Designing a nanobody against cathepsin S

The binder covers the active-site cleft of cathepsin S, a cysteine protease, here from the squirrel monkey Saimiri boliviensis boliviensis. This surface combines glycine-rich loops, whose backbone is open to hydrogen bonding, with patches of aromatic and aliphatic side chains.

Target sequence: LPDSVDWREKGCVTEVKYQGSCGACWAFSAVGALEAQLKLKTGKLVSLSAQNLVDCSEKYGNKGCNGGFMTEAFQYIIDNKGIDSEASYPYKATDQKCQYDSKYRAATCSKYTELPYGREDVLKEAVANKGPVCVGVDASHPSFFLYRSGVYYDPACTQKVNHGVLVIGYGDLNGKEYWLVKNSWGSNFGEQGYIRMARNKGNHCGIASYPSYPEI

Starting nanobody: QVQLVETGGGLVQPGGSLRLSCTASGFTFSDSWDNWVRQAPGKGLEWLSLISDDSDTISYADSVKGRFTISRDNAKNTLYLQMNSLQPDDTAVYFCARVEFYSGGFGINGFAHWGQGTQVTVSS

In silico complex, binder last:
């Protein structure tokens, strides 16, 4: 495996999004993973609609702005046979009635894969060979909210995950291994919207607890 | 809808003290953590302190640790910031801000709810 990966270098990552006053991190994580797969399959990078997921996946167990899961988002896209583009179905940071229109379908999903709990070696292989991977992390600590730069490590972090994000790569900074993570709290968070989280430090913050990725 | 209103700002001499209050209304059933943030003239936002809904988690930025104390009174829906040993570089507009956790799965937003702020001026 490569020593480092950054899927932005392959043009597979859209701009950092801002979820605002809506608990839609799961939706942004899910569309981010699928956006990369769309780029790999078609050569086109297109922002996909997180609002489509917020509004339309409730019967799969998602609760819109009150939270959800990336795997349930993927199952919605599979059964629905598509997801609209962000441009056609823009994010509004609120719960709405489902407005999916197949005329504006920008991507499909044929399946998703869940990785074994806590296996950072398996996560590394998936990120290197498959693309960006959805993960949950424990983001409930002041050190996470205050993160500005560098490799994030907090001994208070647990494996009880509560925030959906996207692993788009991995690497090493001065001997400190990290996961390169795209957040959905806007570009002013962390390193232009990204956080480098400790890698190979005992599944720190639960980053390898519940990984998943889609395929078109 | 949650509304946050800050009070208690004003003019104080260096070395003095102030107590800020932030009153919340329009509750949701989600857990929330309350924060103090400030913006000095011509500068960006600086996070100062955090307290969890049960007061079991409290944290401070290094710039205020030992001088500022965050607390909350859930019966009054009020967040407090006791500020001691104030210096001229503490001059800023002080905001309270709320982070909400959602029970329906993964769902933490950033600072989604803000007050309008209260001015603190430390003259020297």
């Amino acid at each position: 495996l490569p020593d480092s990966v950054d899927w932005r270098e392959k043009g597979c990552v859209t701009e950092v999004k801002y979820q605002g006053s809506c608990g839609a991190c799961w939706a942004f994580s899910a569309v981010g993973a699928l956006e990369a797969q769309l780029k790999l399959k078609t050569g086109k990078l297109v922002s996909l609609s997180a609002q489509n997921l917020v509004d339309c996946s409730e019967k799969y167990g998602n609760k819109g702005c009150n939270g959800g899961f990336m795997t349930e988002a993927f199952q919605y896209i599979i059964d629905n046979k598509g997801i609209d583009s962000e441009a056609s179905y823009p994010y509004k940071a609120t719960d709405q009635k489902c407005q999916y229109d197949s005329k504006y379908r920008a991507a499909t999903c044929s399946k998703y894969t869940e990785l074994p709990y806590g296996r950072e070696d398996v996560l590394k292989e998936a990120v290197a060979n498959k693309g960006p991977v959805c993960v949950g992390v424990d983001a409930s600590h002041p050190s996470f909210f205050l993160y500005r730069s560098g490799v994030y490590y907090d001994p208070a972090c647990t494996q009880k995950v509560n925030h959906g994000v996207l692993v788009i790569g991995y690497g090493d900074l001065n001997g400190k291994e990290y996961w390169l993570v795209k957040n959905s709290w806007g570009s002013n968070f962390g390193e232009q919207g990204y956080i480098r989280m400790a890698r190979n430090k005992g599944n720190h913050c639960g980053i390898a607890s519940y990984p998943s990725y889609p395929e078109i | 809808q949650v509304q946050l209103v800050e009070t208690g700002g004003g003019l104080v001499q260096p070395g003095g003290s102030l107590r800020l209050s932030c009153t919340a209304s329009g509750f949701t059933f989600s857990d929330s953590w309350d924060n103090w943030v400030r913006q000095a003239p011509g500068k960006g936002l600086e996070w100062l302190s955090l307290i969890s809904d049960d007061s079991d988690t409290i944290s401070y930025a290094d710039s205020v640790k030992g001088r500022f104390t965050i607390s909350r009174d859930n019966a009054k829906n009020t967040l407090y910031l006791q500020m001691n040993s104030l210096q001229p570089d503490d001059t800023a507009v002080y905001f309270c801000a709320r982070v909400e956790f959602y029970s329906g799965g993964f769902g933490i937003n950033g600072f989604a709810h803000w007050g309008q702020g209260t001015q603190v001026t430390v003259s020297s």

Numbering runs sequentially along each chain and follows no antibody scheme. Every effect comes from comparing computed interfaces, so structures and outcomes alike are predictions, not measurements.

At the start, the binder's third variable loop, CDR3, lies along the cleft, while its Trp47 and Leu50 rest on target Pro142. Each new design is made from the best so far, called the working design.

Design 1 changes tryptophan 33 to leucine, leucine 50 to phenylalanine, tyrosine 102 to valine and isoleucine 108 to tyrosine. It is predicted to stick to the target less well than the starting nanobody and is dropped. The mutations span all three variable loops. Binder Tyr102 originally rests on target Gly23 and Asn66, and binder Ile108 on target His163 and Trp185, but the mutant cannot be placed reliably, so its contacts offer no explanation.

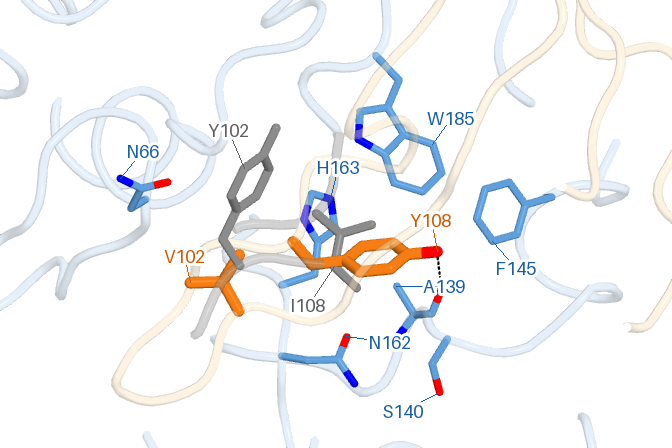
Isoleucine 108 to tyrosine and tyrosine 102 to valine, with old side chains gray, new ones orange, and target residues, including Asn66 and Trp185, blue. Only one of the repeated predictions is pictured each time, with dashes for its possible hydrogen bonds; the text goes by what most predictions agree on, which may be fewer bonds.

Design 2 changes serine 32 to tyrosine, isoleucine 108 to serine and asparagine 109 to threonine. Predicted binding is slightly tighter, and this becomes the working design. Position 32, in CDR1, has no lasting contact either way. In CDR3, Ser108 gives up most of isoleucine's packing, but its backbone hydrogen bonds to target Gln19, Asn162 and His163. Position 109 shifts from target Gln19 to Ser21. The small gain cannot be assigned to one mutation.

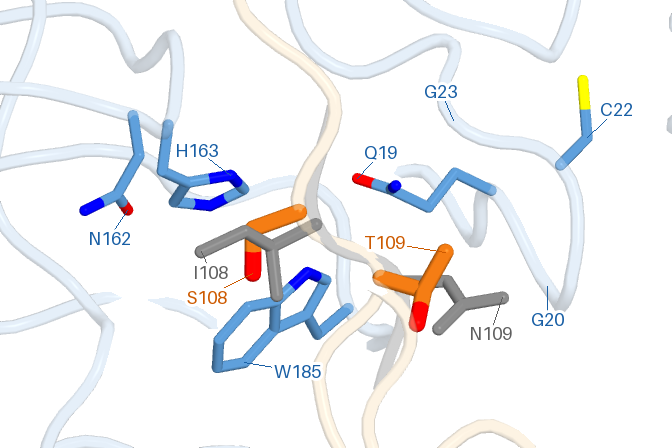
Isoleucine 108 to serine and asparagine 109 to threonine, near target Gln19, Asn162 and His163.

With glycine 104 to histidine, design 3 has a modelled association that is favored over the working design, so the mutation is kept. Glycine at this CDR3 position bonds to the backbone of target Asn66 and Gly68. Histidine retains the Gly68 bond, adds one to the backbone of target Gly61, and lies against target Asn62, Lys63, Gly67 and Phe69. A polar ring that can both pack and hydrogen bond plausibly accounts for the gain in this setting.

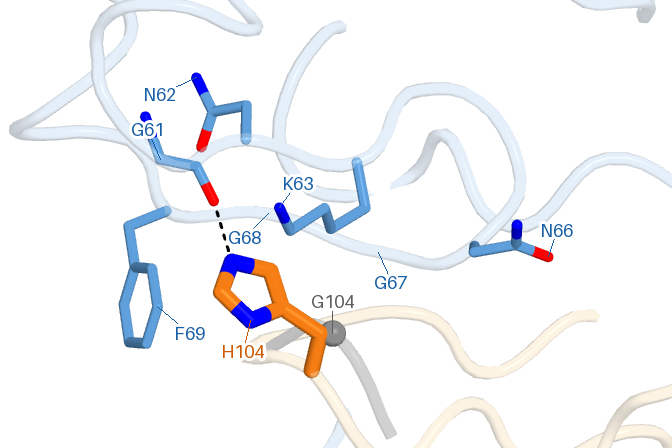
Glycine 104 to histidine, beside target Gly61, Lys63 and Phe69.

Design 4 changes leucine 50 to isoleucine, histidine 104 to glutamine and histidine 113 to glutamine, and the prediction is strongly unfavorable. Beforehand, binder Leu50 covers target Pro142, binder His113 grazes target Ser21, and the ring at 104 makes the contacts just described. No dependable bound arrangement emerges afterward, so the cause is unresolved and the set is discarded.

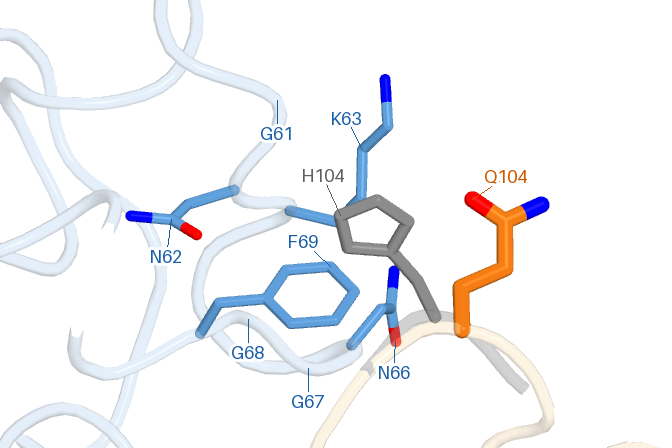
Histidine 104 to glutamine, beside target Gly61, Gly68 and Phe69.

Design 5 changes serine 30 to aspartate, tryptophan 33 to leucine, histidine 104 to glycine and serine 108 to phenylalanine. Predicted binding drops, and none is kept. In CDR1, position 30 stays off the target, while position 33 moves from target Ser140 to Phe145. Binder Gly104 only brushes target Phe69, having lost histidine's hydrogen bonds. Binder Phe108 spreads over target Ala139, Phe145 and Trp185, yet this added packing does not rescue the combination.

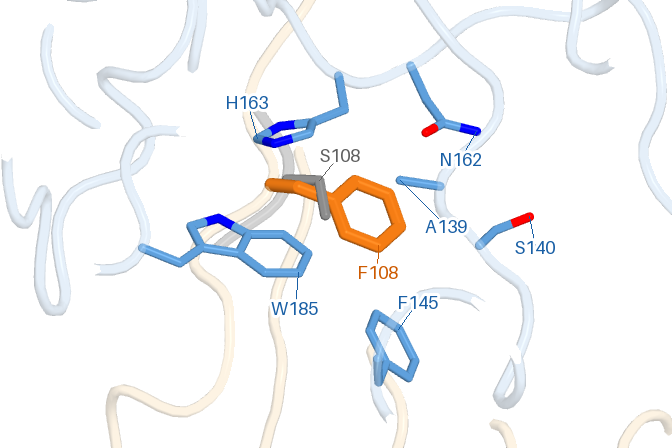
Serine 108 to phenylalanine, among target Ala139, Phe145 and Trp185.

Design 6 bears tryptophan 33 to leucine, valine 99 to alanine, tyrosine 102 to glycine and histidine 104 to glycine. It is expected to hold the target better than the working design, and replaces it. All four side chains shrink. Binder Leu33 and Gly102 now barely reach the target, while binder Ala99 still meets target Phe145. Binder Gly104 pairs with the backbone of target Asn66 and Gly68, and binder Ser103 gains bonds to that same Asn66.

A slimmer loop may settle more closely against the target backbone. The mutations at 33 and 104 also occur in design 5, a reminder that the outcome of a group says little about each member.

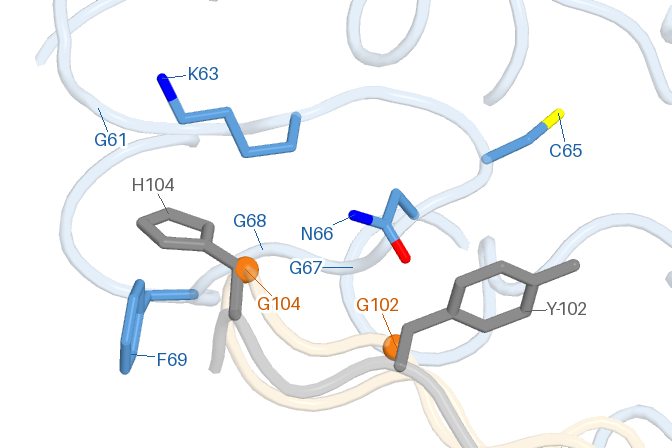
Histidine 104 to glycine and tyrosine 102 to glycine, along target Asn66, Gly67 and Gly68.

Design 7 makes serine 108 to phenylalanine alone, and its predicted binding is probably indistinguishable from the working design. The ring adds packing on target Ala139, Ser140, Phe145 and Trp185 while the residue's backbone bonds persist. However, binder Ala99 and Phe101 lose touch with target Phe145, so gains and losses may cancel. Serine stays.

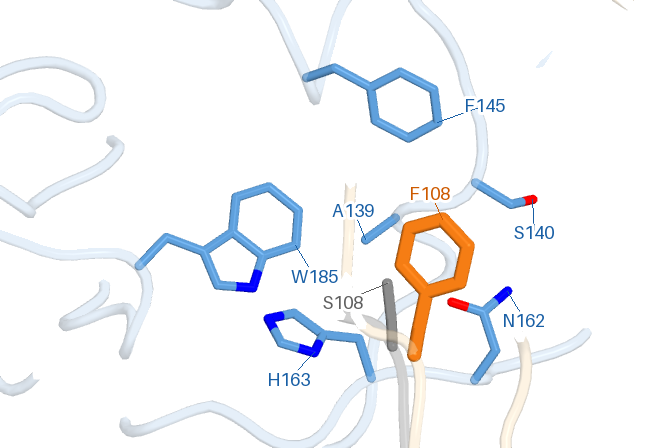
Serine 108 to phenylalanine, near target Ser140, Phe145 and Trp185.

For design 8, carrying glycine 102 to histidine, the computed association is disfavored, and glycine stays. Where glycine hardly meets the target, histidine hydrogen bonds to target Asn66 and the backbone of Cys65. Meanwhile binder Ser103 loses its backbone bonds to target Asn66, and binder Phe101 leaves target Asn162. The new bonds may not repay this combined disturbance.

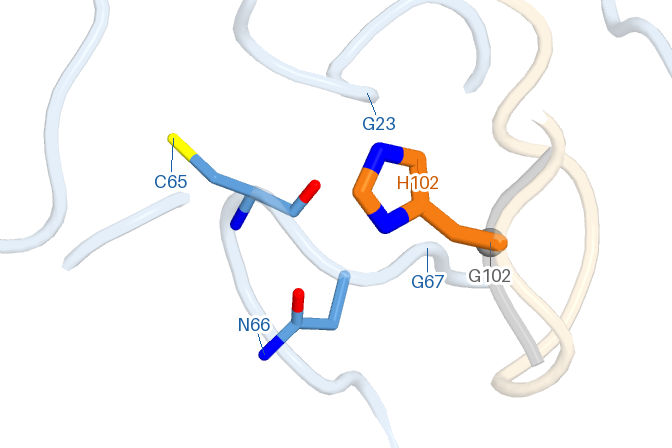
Glycine 102 to histidine, beside target Cys65 and Asn66.

Design 9 changes phenylalanine 29 to glutamate, and the predicted effect is neutral. This CDR1 position goes from skimming target Asn66 to resting against it. Binder Ala112 gains a bond to target Tyr18, but binder Ser103 loses bonds to target Asn66 and binder Phe101 leaves target Phe145. The exchange appears even, and the mutation is not retained.

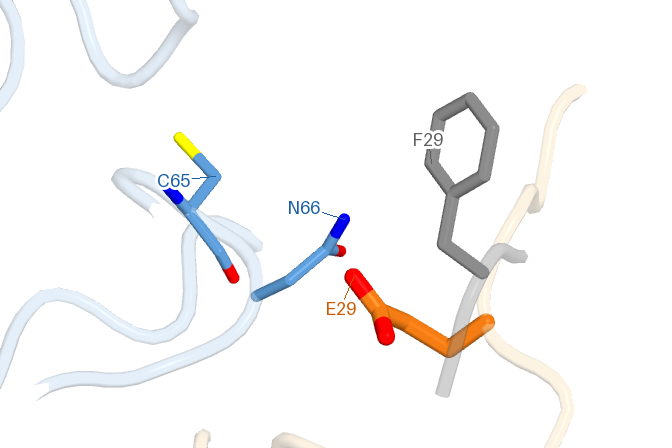
Phenylalanine 29 to glutamate, beside target Cys65 and Asn66.

Design 10 changes serine 30 to glutamine, asparagine 35 to glutamine, glycine 110 to valine and phenylalanine 111 to isoleucine. Modelled binding drops sharply, and the set is rejected. The two CDR1 positions start with little or no contact. In CDR3, Gly110 lies close to target Phe145 and Trp185, and Phe111 covers target Phe145 and Leu146. Valine might crowd the space glycine leaves, but with the mutant's placement uncertain, that is conjecture.

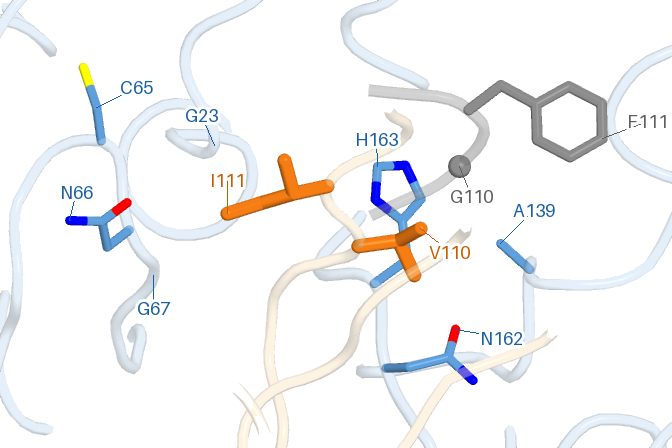
Glycine 110 to valine and phenylalanine 111 to isoleucine, with the old binder laid onto the new pose, near target Asn66, Asn162 and His163.

Design 11, bearing serine 108 to isoleucine, is predicted to stick less well than the working design, so serine remains. Isoleucine adds packing on target Ala139, Phe145 and Trp185, but binder Phe101 loses target Phe145 and Asn162, and binder Ser103 loses a bond to target Asn66. Size alone is an unlikely cause, since phenylalanine is tolerated. Isoleucine's branching next to the backbone may suit this loop less well.

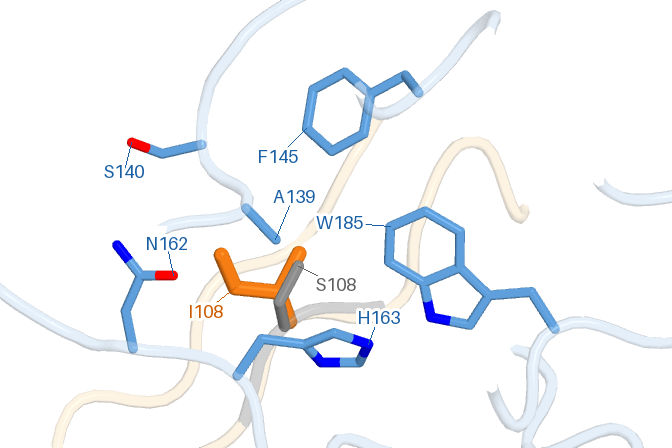
Serine 108 to isoleucine, among target Phe145, His163 and Trp185.

Design 12 changes phenylalanine 111 to leucine, is predicted to bind more tightly, and becomes the working design. Phenylalanine touches both Phe145 and Leu146 on a target helix, whereas leucine touches only Phe145. A smaller hydrophobic side chain may fit more comfortably, though the contacts themselves do not explain the gain.

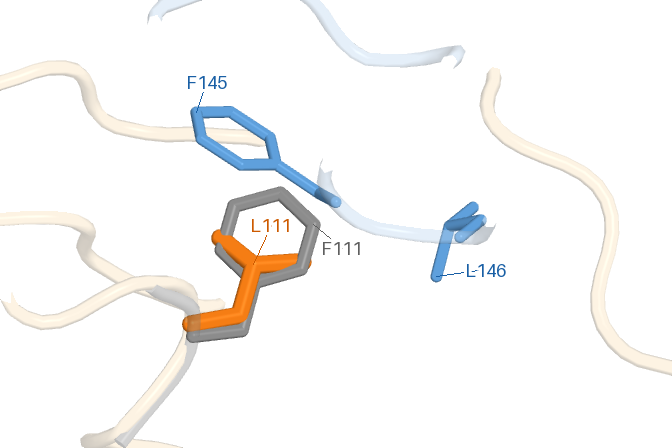
Phenylalanine 111 to leucine, against target Phe145 and Leu146.

Design 13 carries serine 55 to glycine, glycine 102 to tyrosine, serine 108 to isoleucine and leucine 111 to phenylalanine. Its modelled association is strongly disfavored, and it is set aside. Position 55, in CDR2, stays clear of the target. The three larger side chains all add contacts, including target Cys22 for position 102, Trp185 for 108 and Leu146 for 111, while binder Leu50, Phe101 and Ser103 lose some. Designs 11 and 12 make the mutations at 108 and 111 likely contributors.

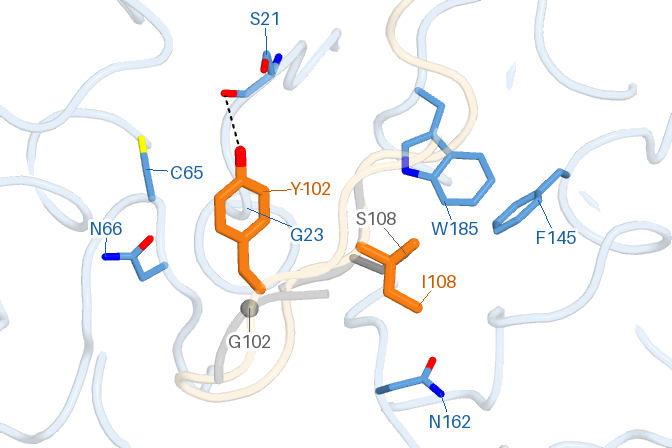
Serine 108 to isoleucine and glycine 102 to tyrosine, near target Ser21, Asn66 and Trp185.

Design 14 isolates glycine 102 to tyrosine, and the computed verdict is neutral. Tyrosine leans on target Asn66, which glycine scarcely reaches, while binder Ser103 loses its backbone pairing there. Losing that bond is thus not always costly, perhaps because new contacts, including some on target Leu146, compensate. The working design keeps glycine.

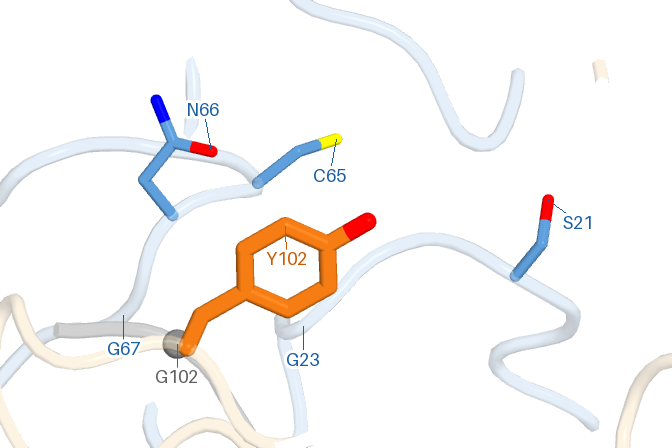
Glycine 102 to tyrosine, near target Gly23, Cys65 and Asn66.

Given threonine 109 to asparagine in design 15, predicted binding drops slightly, and threonine stays. Threonine sits against target Ser21 and bonds through its backbone to target Trp185, whereas asparagine only grazes them. Binder Ser108 picks up a bond to target Trp185 but loses its pairing with target Asn162. Threonine may seat this stretch a little better.

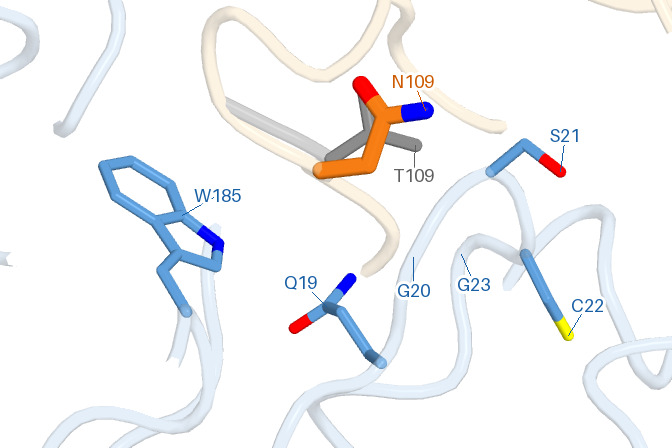
Threonine 109 to asparagine, near target Gln19, Ser21 and Trp185.

Design 16 bears leucine 33 to tyrosine, phenylalanine 101 to serine, glycine 104 to methionine and glycine 107 to valine. It is expected to stick far less well than the working design and is discarded. Before mutation, binder Leu33 and Phe101 share target Phe145, and the two glycines pair with the backbone of target Asn66, Gly68 and Asn162. Lost aromatic packing and crowding of the cleft are both plausible, but there is no trustworthy complex to distinguish them.

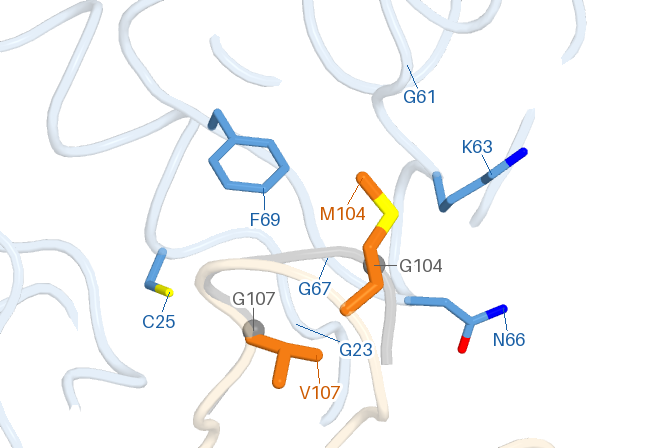
Glycine 104 to methionine and glycine 107 to valine, near target Cys25, Asn66 and Phe69.

Design 17 changes phenylalanine 106 to isoleucine, and predicted binding is looser, so phenylalanine stays. This CDR3 ring fills a pocket lined by target Phe69, Met70, Gly136 and Val161 through Gly164. Isoleucine keeps the backbone bond to target Gly68 but reaches only Val161, Asn162 and His163 of that lining, and binder Ser103 and Gly104 each lose backbone pairing. The shorter side chain probably underfills the pocket.

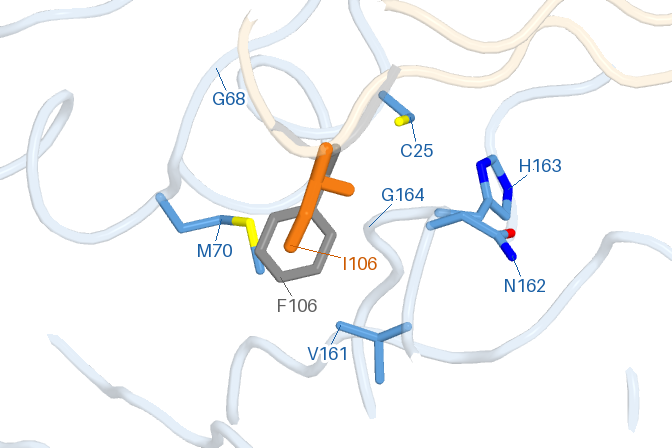
Phenylalanine 106 to isoleucine, among target Met70, Val161 and His163.

The best overall is design 12, which is predicted to bind far better than the start and has a confidently modelled interface. It differs from the start by Tyr32, Leu33, Ala99, Gly102, Ser108, Thr109 and Leu111.

Its sequence: QVQLVETGGGLVQPGGSLRLSCTASGFTFSDYLDNWVRQAPGKGLEWLSLISDDSDTISYADSVKGRFTISRDNAKNTLYLQMNSLQPDDTAVYFCARAEFGSGGFGSTGLAHWGQGTQVTVSS

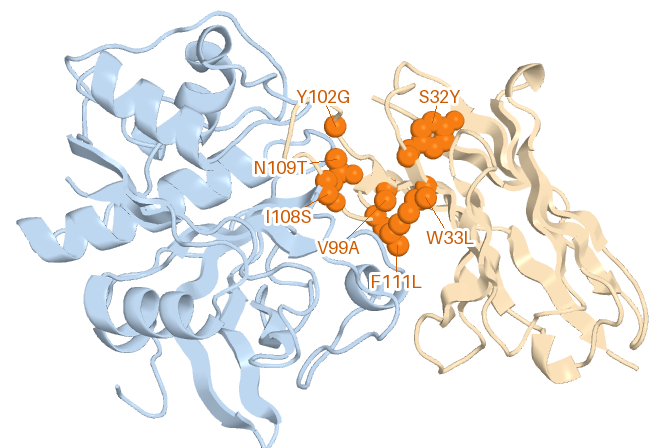
The whole final complex, with target pale blue, binder pale orange, and side chains that differ from the start as orange spheres.

The predictions favor a CDR3 that lays its backbone along the cleft, with binder Ser103, Gly104 and Phe106 pairing with target Asn66 or Gly68, and binder Gly107 and Ser108 with target Asn162. They prefer phenylalanine to isoleucine at binder position 106, and leucine to phenylalanine at 111. Hydrophobic binder residues Leu33, Ala99, Phe101 and Leu111 surround target Phe145, while binder Trp47 and Leu50 cover target Pro142, although most of these are never tested singly.

Elsewhere on the binder, serine suffices at 108, where phenylalanine is tolerated, and threonine has a slight edge at 109. Glycine and tyrosine both serve at 102. Histidine helps at 104 in one setting, but the best design has glycine there within a slimmer loop. The predictions advise against histidine at 102 and isoleucine at 108, and more tentatively against bulk at glycines 107 and 110. On this target, a larger side chain often gains contacts while its neighbours lose theirs, so each mutation is best judged across the whole loop.